# Nanobody variants against muconolactone delta-isomerase

The site on muconolactone delta-isomerase from Kribbella sp. VKM Ac-2566 posed a problem of mixed chemistry. Its largely helical surface set charged and polar groups beside hydrophobic ones, so a binder had to cover nonpolar patches without stranding groups that needed water or a hydrogen-bond partner. All structures and binding effects described here were computed, and none was measured.

Target sequence: MKFLAVVSPRAGVGLAELAPLRRAEADYVWSHYVTGVVREFYHRTDKLGAVLILEIDDAQTGHRVLDGLPMLQAGLLTYELLSLAPFTLIADLFGDDAEAEA

Starting nanobody: DVQLVESGGGLVQAGGSLGLSCAASGTIPRNYTMGWYRQAPGKQREMVATSTSGVPGKYADSAKGRFTISRDNAKNTVYLQMNSLKPEDTAVYYCNYFASGPGGRVSDYWGQGTQVTVSS

Predicted complex (target, then binder):
């Protein structure tokens, strides 16, 4: 199943507080990318933060993976974990009714 | 597979100190979280402290200031130093190992548990 993790620094935490852990954080994310648990990783451009796409079996596993992040272990970040499903409305473009409208 | 070898535990007077250790062996991926959970009679198992490779640990509120988790990455071993022990700390303490594996599967292994008893 796919999950979206929106990761943000806690109040008062900026780049200076995060800097000592940057290599450990990157190593953790990369190792989970290699195993297929993290499928995509991005920095936000609108503010300090990150987005991860996870491929895992359930939300409990997602929380265990995210709680292991070095910056989360250090209490510097918070996150929101959202479960995702395919955008099933796309299927309305295919089939007899969609073809008849075209 | 991962195998866990716990050691430590025992009986101690209130205010005393006790150290626990847990060594992981077998096929160990590069990044994993190890830590300690505890379960008192009639209560749910709760997190005490965890550590991901290369960083300071995360603590439950009941453990902060009294317990210290540390890690020897070369030996894949996690230690829990418990100071200022209270009767409320009496529980079975379980080592936990958690990591991701090939194909997006996870590994979640538990030790057999070690009894910690704090007498007043």
């Amino acid at each position: 199943m796919k999950f979206l993790a929106v990761v943000s620094p806690r109040a008062g935490v900026g780049l200076a507080e995060l800097a000592p852990l940057r290599r450990a954080e990157a190593d953790y994310v990369w190792s989970h990318y290699v195993t297929g648990v993290v499928r995509e990783f991005y920095h936000r451009t609108d503010k300090l933060g990150a987005v991860l796409i996870l491929e895992i079996d359930d939300a409990q596993t997602g929380h265990r993976v995210l709680d292991g992040l070095p910056m989360l272990q250090a209490g510097l970040l918070t996150y929101e974990l959202l479960s995702l499903a395919p955008f099933t409305l796309i299927a309305d473009l295919f089939g007899d009714d969609a073809e008849a409208e075209a | 597979d991962v195998q866990l070898v716990e050691s430590g535990g025992g009986l101690v007077q209130a205010g005393g100190s006790l150290g626990l250790s847990c060594a992981a062996s077998g096929t160990i991926p590069r990044n994993y979280t190890m830590g300690w959970y505890r379960q008192a009679p009639g209560k749910q198992r709760e997190m005490v402290a965890t550590s991901t490779s290369g960083v300071p640990g995360k603590y439950a509120d009941s453990a902060k200031g009294r317990f210290t988790i540390s890690r020897d990455n070369a030996k894949n071993t996690v230690y829990l130093q418990m100071n200022s022990l209270k009767p409320e700390d009496t529980a079975v303490y379980y080592c936990n190992y958690f990591a991701s594996g090939p194909g997006g599967r996870v590994s979640d292994y538990w030790g057999q548990g070690t009894q910690v008893t704090v007498s007043s």

Numbering is sequential along each chain and follows no antibody scheme. Initially, the binder's CDR1 loop met target D27, Y28 and S31, CDR2 gathered around target Q73, and CDR3 reached target T35 and R64.

## Round 1: P56F

P56F in CDR2 was predicted to be helpful and became the running best. Proline had only grazed target Q73, whereas phenylalanine packed against target Q73 and A74. The broader nonpolar contact probably outweighed losses elsewhere, including that between binder V55 and target P70.

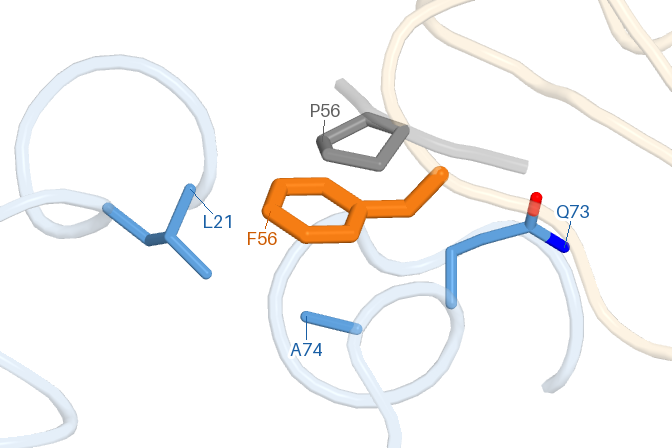
P56F near target L21, Q73 and A74, with the old side chain gray, the new one orange and target residues blue. The close-ups each come from a single predicted structure, whose polar contacts are dashed; the description keeps to bonds found in a majority of the models.

## Round 2: D108F

By the model, D108F in CDR3 left the nanobody far less likely to bind, and it was dropped. Aspartate had formed a salt bridge with target R64, which phenylalanine cannot do. The variant could not be placed reliably on the target, so the lost charge pairing was only a plausible cause.

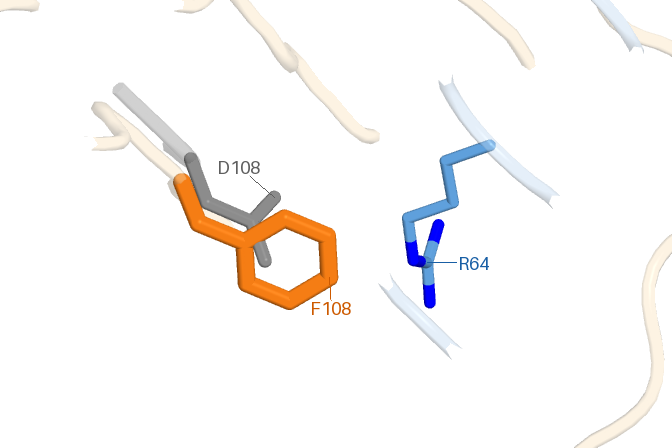
D108F beside target R64.

## Round 3: G57F

G57F in CDR2 was predicted to be very harmful and was discarded. Glycine had made marginal contact with target Q73, and the variant gave no dependable bound structure. The loop may have needed glycine's small size or backbone freedom.

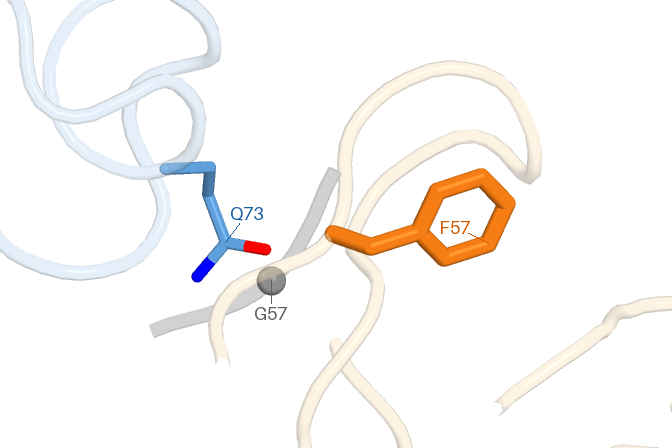
G57F with target Q73.

## Round 4: S100T

S100T in CDR3 was predicted to be harmless but no improvement, so the running best stood. Serine had hydrogen-bonded to target H32 and T35. Threonine kept the H32 bond and the packing against target V37, suggesting that the side-chain bond to T35 was dispensable.

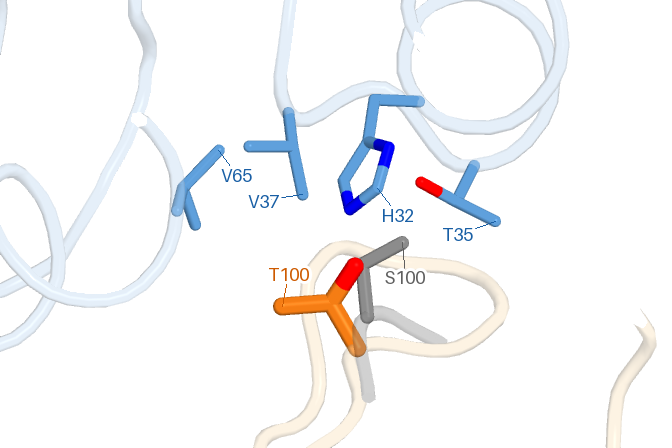
S100T among target H32, T35, V37 and V65.

## Round 5: N31M

With N31M in CDR1, the design was more likely to bind, by the model, and the change was kept. Asparagine had hydrogen-bonded to target D27 and S31. Methionine gave up those bonds and lay against target D27, Y28 and S31, while binder R30 gained a hydrogen bond to that serine. A flexible nonpolar chain apparently suited this patch when its neighbour supplied the polar contacts.

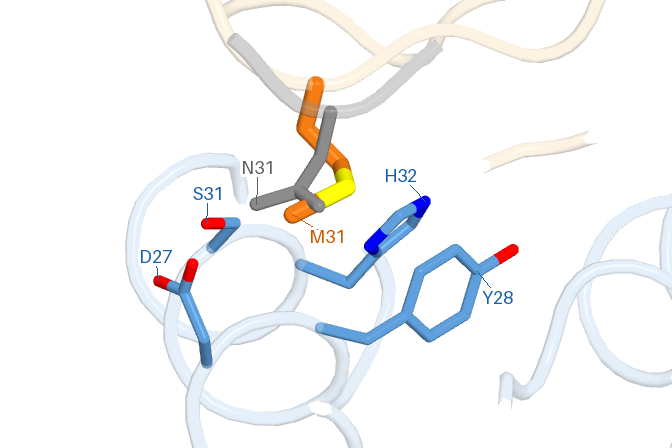
N31M alongside target D27, Y28, S31 and H32.

## Round 6: G101I

G101I in CDR3 joined the running best as a change predicted to be helpful. Both glycine and isoleucine merely brushed target T35, although binder S100 gained packing against target H32. The direct contacts did not explain the benefit; a less flexible loop was one possibility.

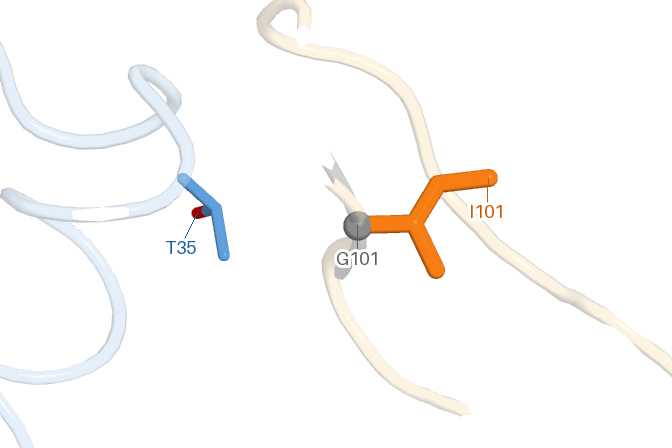
G101I near target T35.

## Round 7: G104V

G104V in CDR3 was predicted to be harmful and was set aside. Valine preserved glycine's main-chain hydrogen bond to the backbone of target T35 and added packing against target G36 and E55. Placing a purely nonpolar group by a glutamate may have cost more than the contact returned.

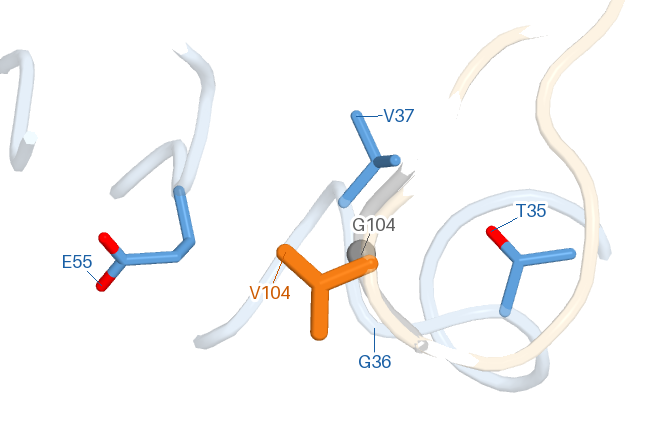
G104V with target T35, G36, V37 and E55.

## Round 8: G57H

The G57H variant was less likely to bind, by the model, so glycine stayed. Histidine only skimmed target Q73 and A74, and neighbouring binder F56 lost its packing against Q73. The added side chain seemed to disturb the loop while offering little itself.

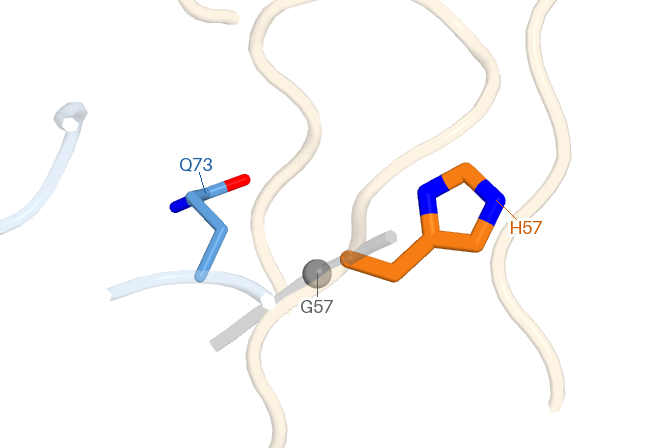
G57H beside target Q73.

## Round 9: N96D

N96D in CDR3 was predicted to be neutral and was not carried forward. The hydrogen bond to target R64 became a salt bridge, and binder Y37 gained a hydrogen bond to the same arginine. With binder D108 already paired there, another acid perhaps only repaid the cost of shedding its water.

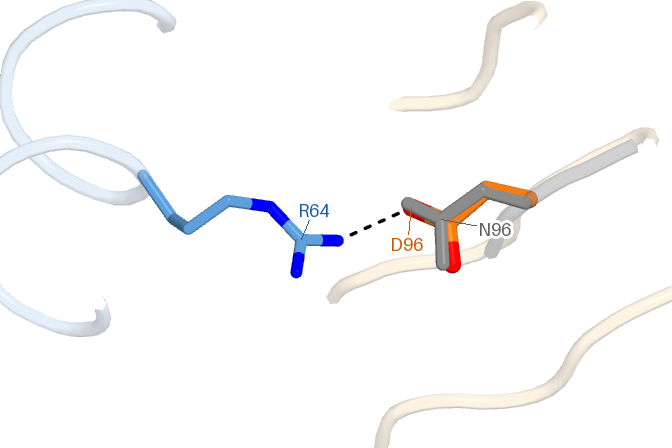
N96D next to target R64.

## Round 10: G57I

G57I made binding far less likely, by the model, and was rejected. Like glycine, isoleucine scarcely reached target Q73, but the surrounding contacts shifted. Binder T50 and T52 gained hydrogen bonds to Q73, while T50 lost its backbone bond there. Binder F56 traded target A74 for A24, and binder K58 left target D67. This suggested an unfavorable reseating of CDR2.

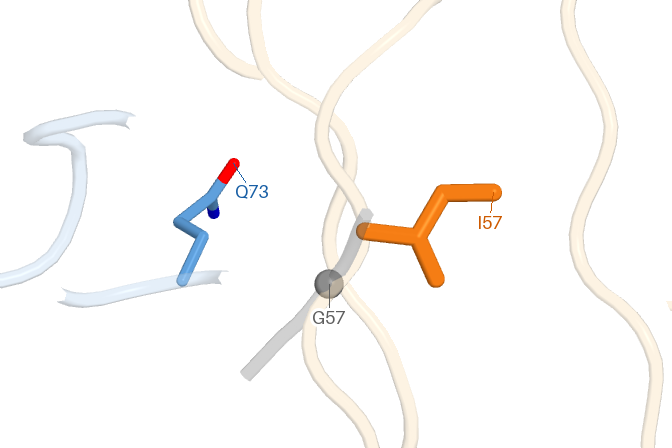
G57I near target Q73.

## Round 11: S51D

S51D in CDR2 was predicted to be harmful, leaving the running best unchanged. Neither serine nor aspartate made much contact with target Q73, but binder K58 moved its packing from target D67 and L72 to Q73. The new negative charge may have drawn the lysine away or unsettled the loop.

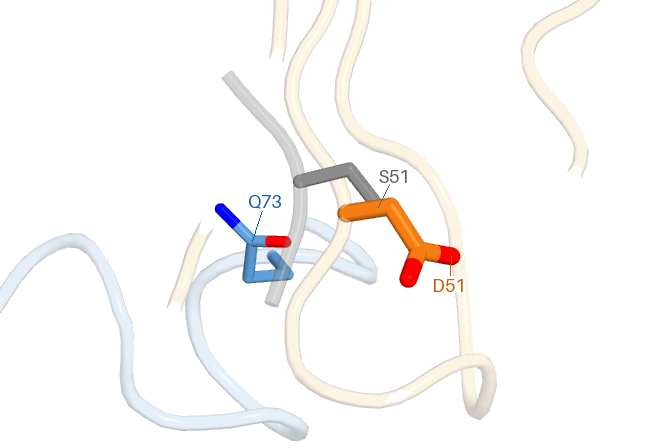
S51D with target Q73.

## Round 12: G104T

By the model, the G104T variant was about as likely to bind as the running best, and it was not adopted. Threonine retained the backbone bond to target T35 and added contact with target G36 and E55, as valine had. Since the two are similar in shape, the hydroxyl probably made threonine more acceptable at this polar spot.

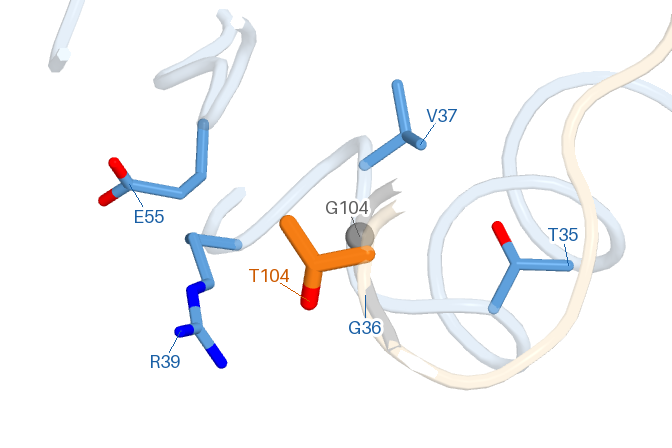
G104T among target T35, G36, V37, R39 and E55.

## Round 13: M31Y

M31Y was predicted to be strongly harmful, and methionine was retained. Tyrosine hydrogen-bonded to target D27 and still lay against target D27 and S31, but lost methionine's contact with target Y28. Its rigid ring probably could not follow the surface as the flexible chain had.

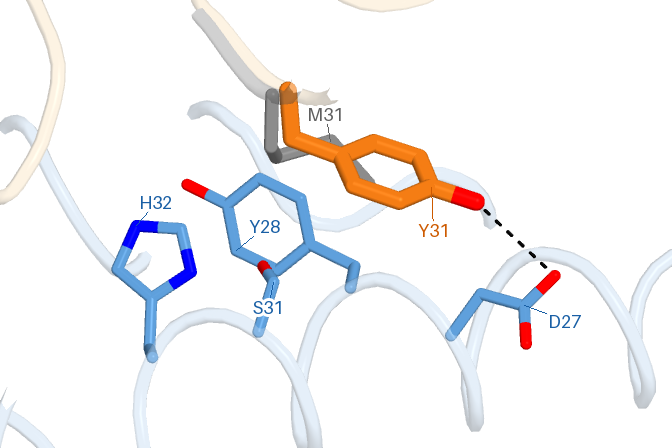
M31Y beside target D27, Y28, S31 and H32.

## Round 14: S100V

S100V was predicted to be harmless, without a gain to justify keeping it. Valine lost serine's hydrogen bonds to target H32 and T35 yet still nestled against both and against target V37. Together with the threonine result, this implied that a compact fit mattered more than the hydroxyl.

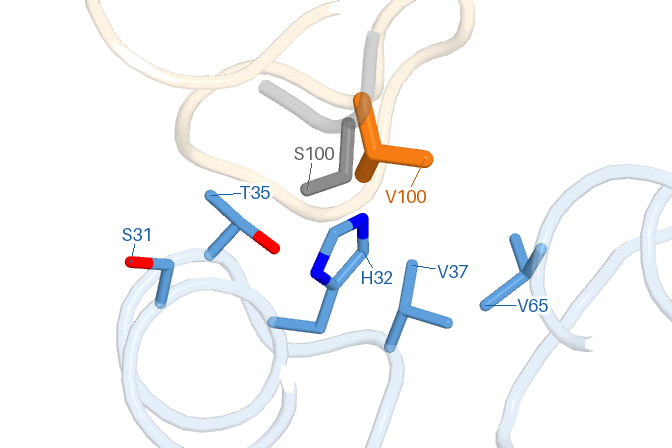
S100V amid target S31, H32, T35, V37 and V65.

## Round 15: M31R

With M31R, the nanobody was less likely to bind, by the model, and the change was dropped. Arginine formed a salt bridge with target D27 but, of methionine's packing partners, kept only target S31. As with tyrosine, a new polar bond apparently failed to make up for leaving target Y28.

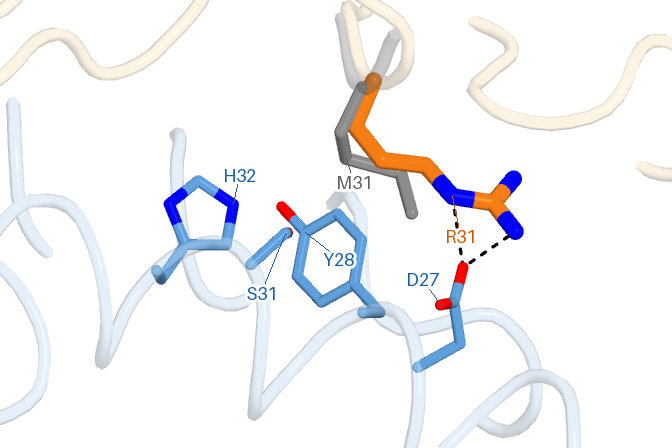
M31R with target D27, Y28, S31 and H32.

## Round 16: G103S

G103S in CDR3 made no appreciable predicted difference, and the running best stood. Serine kept glycine's backbone hydrogen bond with target T35, though binder V106 lost contact with target T61. A bond between main-chain atoms could presumably accommodate a small side chain.

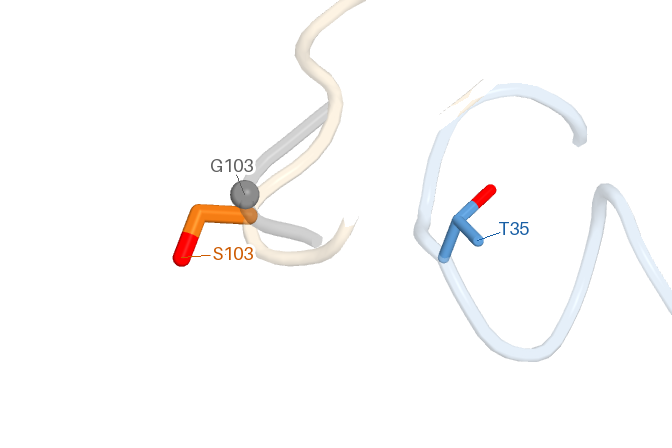
G103S near target T35.

## The overall best and what the target wants

The best design was P56F+N31M+G101I, which was far more likely to bind than the start, by the model, and had a confidently predicted interface.

Final sequence: DVQLVESGGGLVQAGGSLGLSCAASGTIPRMYTMGWYRQAPGKQREMVATSTSGVFGKYADSAKGRFTISRDNAKNTVYLQMNSLKPEDTAVYYCNYFASIPGGRVSDYWGQGTQVTVSS

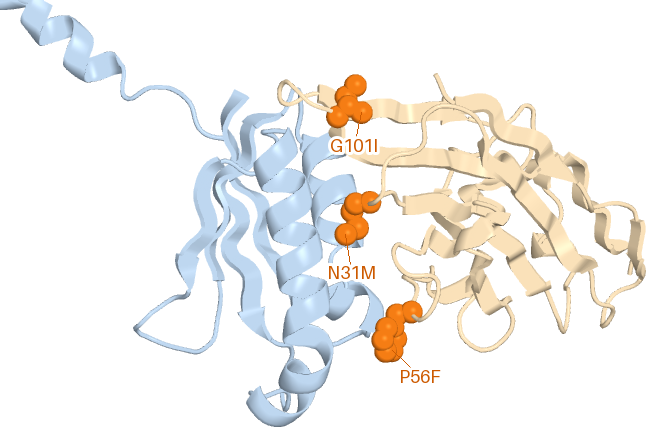
The whole final complex, with the target pale blue, the binder pale orange and side chains that differ from the start as orange spheres.

The predictions favored well-fitted nonpolar side chains set among polar anchors. An aromatic ring at binder position 56 covered target L21, Q73 and A74, and a flexible methionine at binder position 31 lay along target D27, Y28 and S31. Isoleucine was preferred to glycine at binder position 101, for unclear reasons. Binder D108 and R30 supplied salt bridges to target R64 and D27, respectively. Binder T50, T52, K58, F98 and V106 also lined the interface, although they, like R30, were never varied.

Elsewhere in the binder, the model tolerated serine, threonine or valine at position 100 and asparagine or aspartate at 96. The backbone contacts to target T35 were served about equally by glycine or serine at binder position 103 and glycine or threonine at 104. The predictions argued against bulk in place of binder G57, aspartate at 51, valine at 104, tyrosine or arginine at 31, and trading the acid at 108 for phenylalanine. They gave no net reward for new hydrogen bonds or salt bridges that came at the expense of packing by binder M31 or F56.